# Replacements in a minibinder against a Salipiger MHC class I heavy chain

The target is a Salipiger protein annotated as an MHC class I heavy chain, and the sequence used here may be a single domain of it.

Target sequence: MSAEWTNIQIMECEDVIGRAVTVFRQSDGTRQRYVLGNGRKVEANADGTFLIPESATELRVMGLWQALQRGP

The starting minibinder, 93 residues long: SMLERIKRAAREVFDELAAKLGLEEASLRFRQLSPRTVEPIIVIRVKGKPVGARKPLSAEILRANEVDPNDPDAVKGFIYNVFDTQIRFLLAQ

The site on the target combines strand residues, including Asn7 to Ile10, Arg19 to Thr22 and Phe24, with loop residues such as Leu36 to Asn38, Trp65 and Ala67. The binder meets it mainly with helix 2, helix 3 and the loop between them.

Every structure and binding outcome here comes from computational prediction, not measurement. Each mutant is compared with its parent, the best design up to that point.

## K47E/I61L/Q93L

K47E/I61L/Q93L ranks about level with the parent and is not kept. Binder position 47 makes no lasting contact either way. Leu61 rests more fully on target Ala20 than isoleucine does, while position 93 goes from grazing target Leu68 to grazing Ala67. The binder shifts, gaining hydrogen bonds to target Trp65 and Leu68 but losing those to Ala20 and Gly37, so gains and losses may cancel.

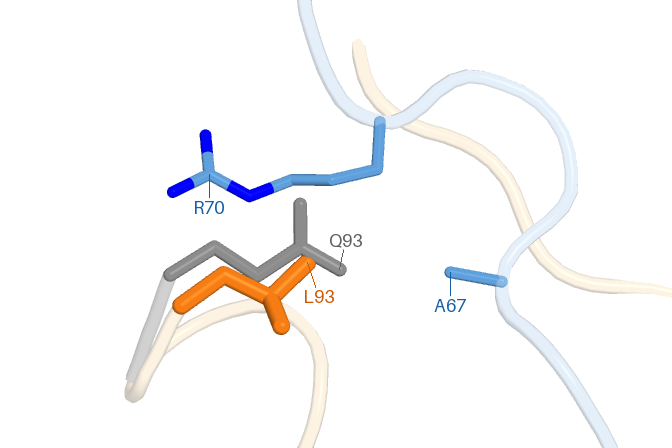
Q93L near target Ala67 and Arg70, with the old binder laid onto the new pose, the old side chain gray, the new one orange and target residues blue. Each close-up shows one of several predicted models, with close polar atoms joined by dashes; a bond that most other predictions lack is treated as absent in the text.

## T85M/F89H

Predicted binding is weaker with T85M/F89H, so the parent stays. In the parent's helix 3, Thr85 hydrogen-bonds to target Asn7 and lies against Ile10 and Phe24, while binder Phe89 covers target Asn7 to Ile10 and Trp65 to Ala67. The mutant cannot be placed reliably. Methionine lacks threonine's hydroxyl and histidine is more polar than phenylalanine; either could suit this patch poorly.

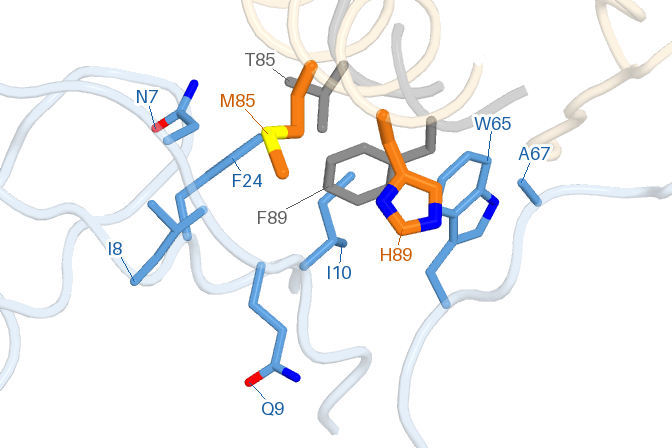
T85M/F89H with target Asn7 to Ile10, Phe24, Trp65 and Ala67.

## N81G/T85D

N81G/T85D ranks far worse and is dropped. The parent's Asn81 hydrogen-bonds to the backbone of target Gly37, but the mutant has no dependable pose. Glycine removes that side chain and tends to loosen helices, while aspartate at 85 would bring a charge against the target's nonpolar Ile10 and Phe24.

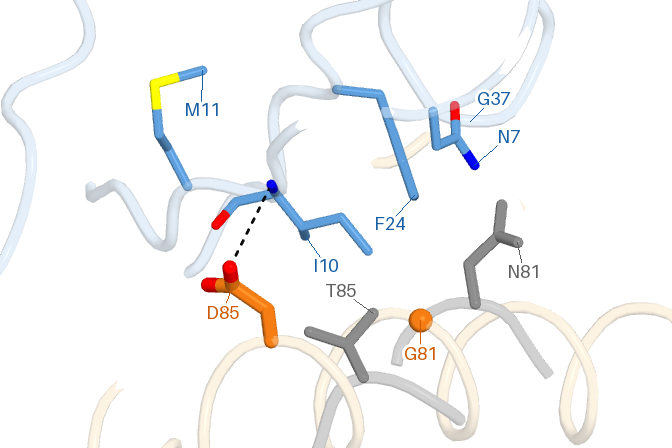
N81G/T85D with target Asn7, Ile10, Met11, Phe24 and Gly37.

## N65E/E66N

With N65E/E66N, predicted binding is much weaker, and the parent stands. Binder Asn65 hydrogen-bonds to the target backbone at Ala20 and Thr22, and binder Glu66 forms a salt bridge with target Arg40. The mutant's placement is uncertain. Unlike asparagine, a charged glutamate side chain cannot donate hydrogen bonds, a plausible cost at 65, though the shorter residue at 66 may contribute.

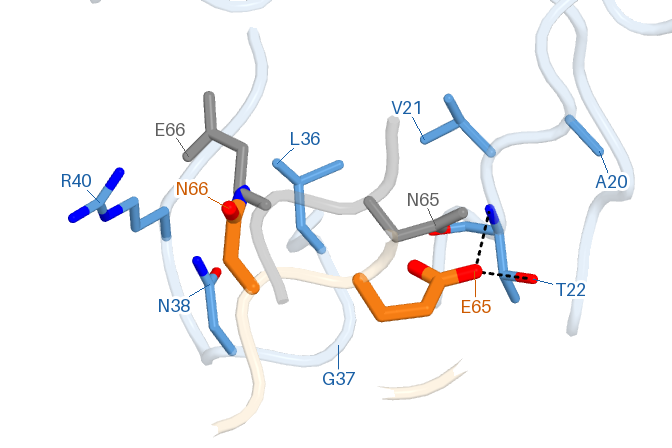
N65E/E66N with target Ala20 to Thr22, Leu36 to Asn38 and Arg40.

## E66Q/F89L

E66Q/F89L ranks better and becomes the parent. Binder Gln66 gives up the salt bridge to target Arg40, keeps the contact with Leu36 and the backbone hydrogen bond to Asn38, and adds a hydrogen bond to Ser55. Binder Leu89 covers less than phenylalanine but still meets target Ile10 and Trp65. Elsewhere, binder Pro50 and Gly52 gain backbone hydrogen bonds with target Arg70 and Leu68, respectively. Neither replacement can take sole credit, but both the salt bridge and the aromatic ring appear dispensable.

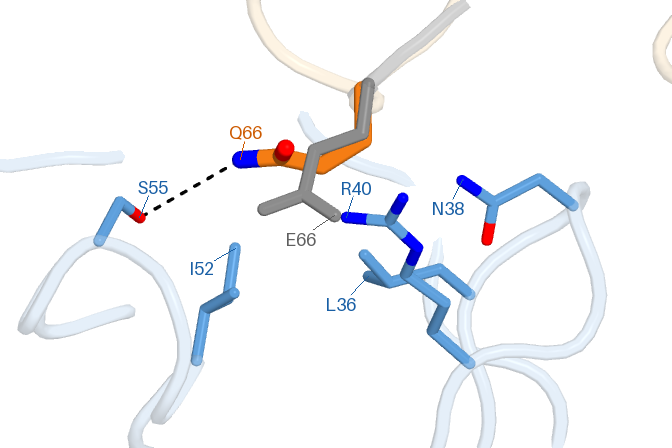
E66Q with target Leu36, Asn38, Arg40, Ile52 and Ser55.

## F78N/N81F

The mutant F78N/N81F ranks far worse and is set aside. In the parent, Phe78 lies against target Gly37 while binder Asn81 bonds to that glycine's backbone. Exchanging the ring and the amide leaves no trustworthy pose, suggesting that their exact placement matters.

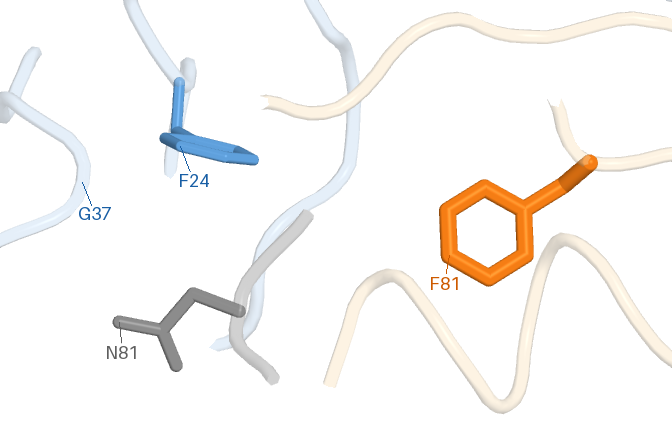
N81F near target Phe24 and Gly37, with the mutant laid onto the parent's pose.

## V43R/L90T

Predicted binding is stronger with V43R/L90T, and both replacements carry forward. Binder position 43 loses a faint contact with target Gly71. The smaller Thr90 keeps leucine's contact with target Ala67 but not Trp65. Binder Leu89 now reaches target Ile8 and Gln9, while the backbone bonds from binder Pro50 and Gly52 disappear. A closer fit of helix 3 against the target strand may outweigh those losses.

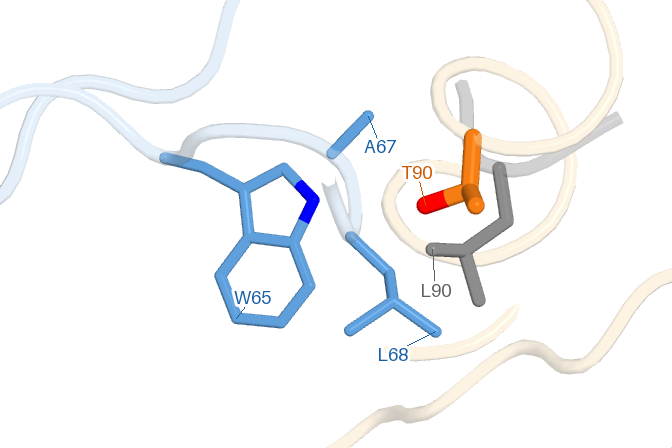
L90T with target Trp65, Ala67 and Leu68.

## M2E/S34D/I44A

M2E/S34D/I44A ranks better and is the new parent. None of these positions touches the target consistently, before or after. However, binder Val82 gains contact with target Phe24, and binder Leu89 with target Trp65. The benefit may be indirect, through how helix 3 sits on these hydrophobic side chains.

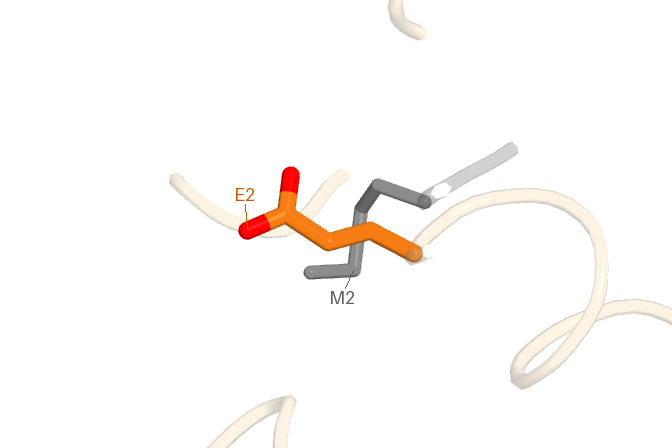
M2E, with no target residue close enough to draw.

## A18K/Q66G/T90A

A18K/Q66G/T90A makes predicted binding much weaker and is discarded. The parent's Ala18 is off the interface, its Gln66 rests on target Leu36, and its Thr90 on target Ala67. No reliable complex emerges for the mutant. Trimming the contacting side chains could cost packing, and glycine may slacken the loop, but the new lysine could also be responsible.

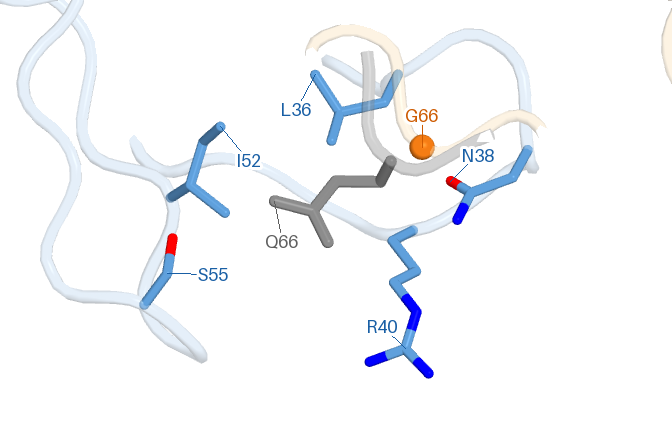
Q66G with target Leu36, Asn38, Arg40, Ile52 and Ser55.

## P50R/F78Y/L89G

P50R/F78Y/L89G ranks far worse, leaving the parent in place. Binder Pro50 has no stable contact in this parent, whereas Leu89 nestles against target Ile8 to Ile10 and Trp65. Glycine would empty that space, and tyrosine at 78 would add a hydroxyl near target Gly37. With the mutant's pose unresolved, both explanations are tentative.

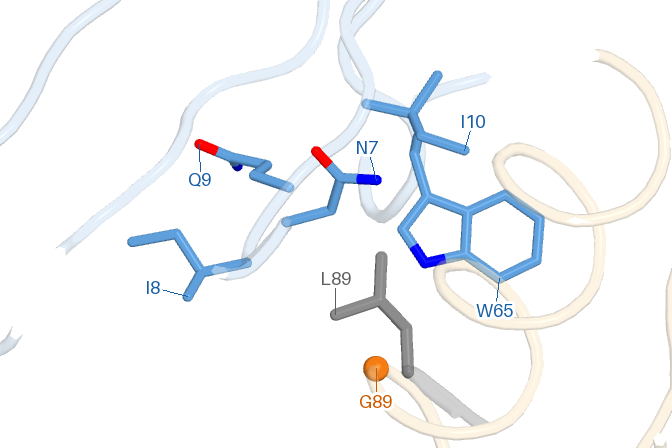
L89G with target Asn7 to Ile10 and Trp65.

## E60M/V82S

Predicted binding is far weaker for E60M/V82S, which is not kept. Binder Met60 lies against target Arg19, as glutamate does. Ser82, however, only brushes target Ile10 and Phe24, where valine sits against Phe24. Binder Thr85, Leu89 and Thr90 also lose their respective contacts with target Phe24, Ile10 and Ala67. A small polar residue at 82 may unseat helix 3, although losing the negative charge beside target Arg19 could matter too.

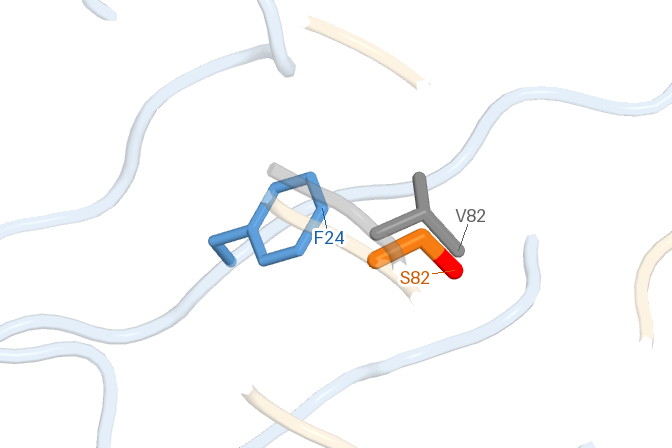
V82S with target Phe24.

## A64V/N65W/V67P

A64V/N65W/V67P ranks much worse and goes no further. The parent's Ala64 touches target Arg19, its Asn65 bonds to the adjoining target backbone, and its Val67 has no regular partner. The mutant finds no convincing pose. Tryptophan is probably too bulky to reproduce asparagine's bonds, while valine and proline could distort helix 2 and the following loop.

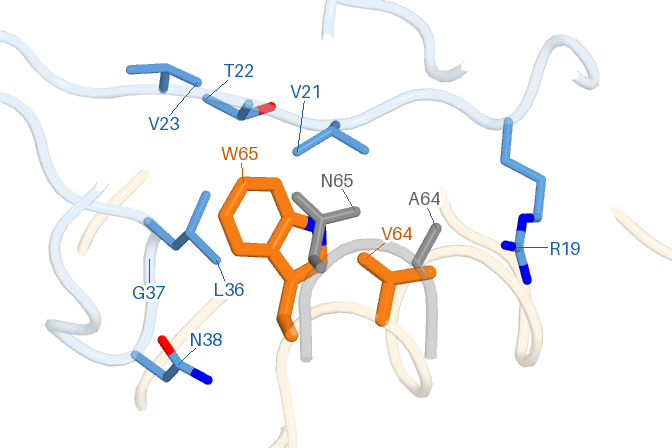
A64V/N65W with target Arg19, Val21 to Val23 and Leu36 to Asn38.

## Q66K/F78P/N81F

With Q66K/F78P/N81F, predicted binding is much weaker, so the parent remains. Its Asn81 now hydrogen-bonds to target Asn7 as well as Gly37, and touches Phe24. A phenyl ring cannot make those bonds, proline at 78 may disrupt helix 3, and lysine at 66 could repel target Arg40. The mutant's placement is too uncertain to distinguish these possibilities.

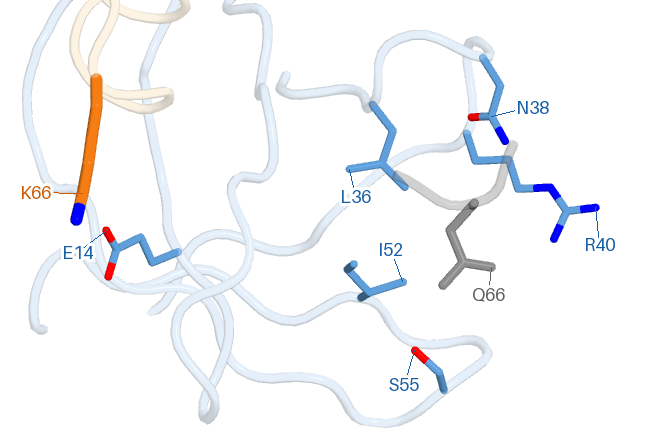
Q66K near target Glu14, Leu36, Asn38, Arg40 and Ser55, with the mutant laid onto the parent's pose.

## F78A/N81M/Q86R

F78A/N81M/Q86R ranks far worse and is dropped. Binder Ala78 loses contact with target Gly37. Met81 still meets target Phe24 but lacks the hydrogen bonds to Asn7 and Gly37. At binder position 86, arginine keeps target Ile10 and trades Trp65 for a salt bridge with Glu12, while binder Thr90 leaves target Ala67. The new charge pair apparently cannot repay the lost packing and hydrogen bonds.

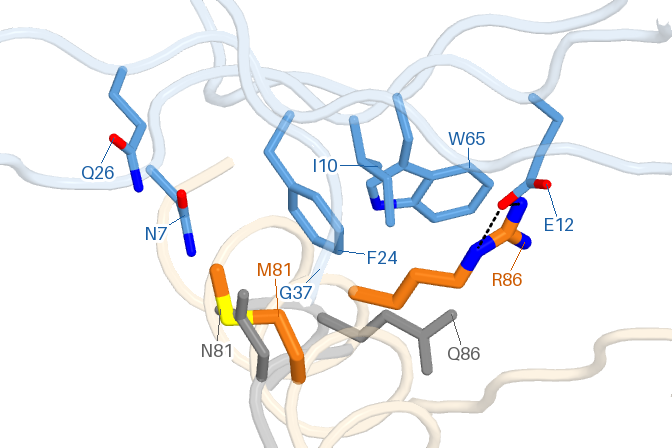
N81M/Q86R with target Asn7, Ile10, Glu12, Phe24, Gly37 and Trp65.

## E16D/G52A/F83L

Stronger predicted binding makes E16D/G52A/F83L the parent. None of these binder positions has a persistent target contact in either design, so the contacts do not explain the gain.

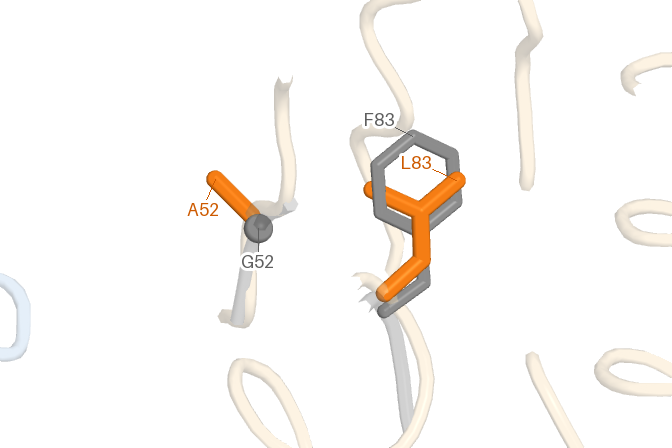
G52A/F83L, with no target residue near enough to show.

## A18K/G22R

A18K/G22R ranks far worse and is not adopted. Neither position engages the target steadily, before or after, so the contacts offer no explanation. Added positive charge might disturb the binder around helix 1. Both mutants containing A18K fare badly, but neither isolates it.

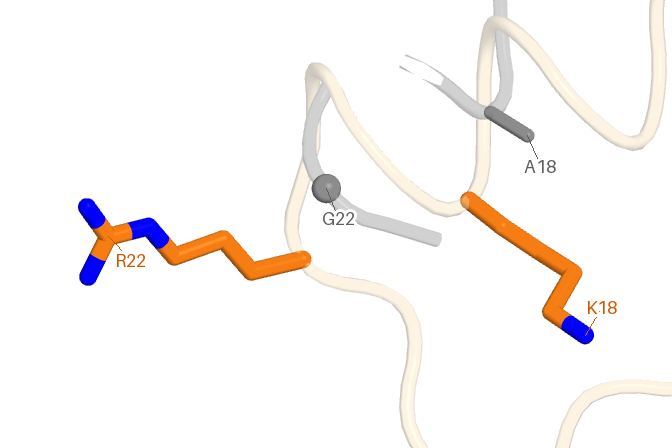
A18K/G22R, with no target residue within drawing range.

## The resulting design

The best design carries M2E/E16D/S34D/V43R/I44A/G52A/E66Q/F83L/F89L/L90T. It ranks far better than the start, and its interface is predicted with confidence.

Final sequence: SELERIKRAAREVFDDLAAKLGLEEASLRFRQLDPRTVEPIIRARVKGKPVAARKPLSAEILRANQVDPNDPDAVKGFIYNVLDTQIRLTLAQ

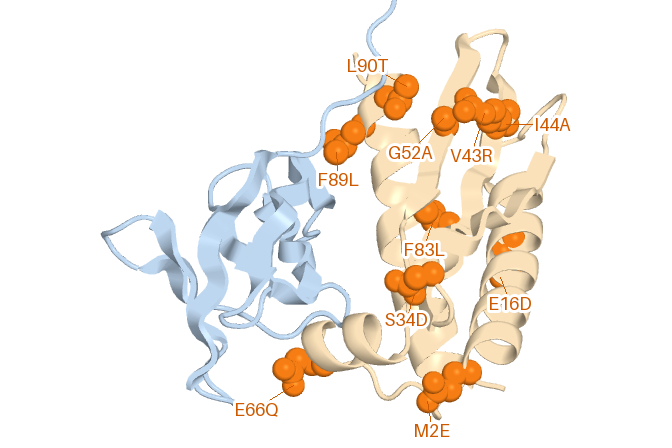
The whole final complex, with the target pale blue, the binder pale orange and side chains that differ from the start as orange spheres.

## What this target wants

The predictions favor compact polar side chains that hydrogen-bond to the target, often to its backbone. Binder Asn65 does this at target Ala20 and Thr22, binder Asn81 at target Gly37 and Asn7, and binder Thr85 at target Asn7.

Around these bonds they favor nonpolar packing: Phe78 against target Gly37, Val82 against target Phe24, and a sizeable hydrophobic residue at 89 against target Ile10 and Trp65, for which leucine suffices. Gln66 on target Leu36, Thr90 on target Ala67, and binder Glu60 and Ala64 beside target Arg19 extend the interface.

Mutants that replace Asn65, Phe78, Asn81 or Thr85, put serine at 82, or bring glycine or proline into contacting positions all rank worse, although no replacement is tested alone. A salt bridge appears a poor trade for these contacts. Positions outside the interface also deserve attention, since changing them can make predicted binding stronger or much weaker.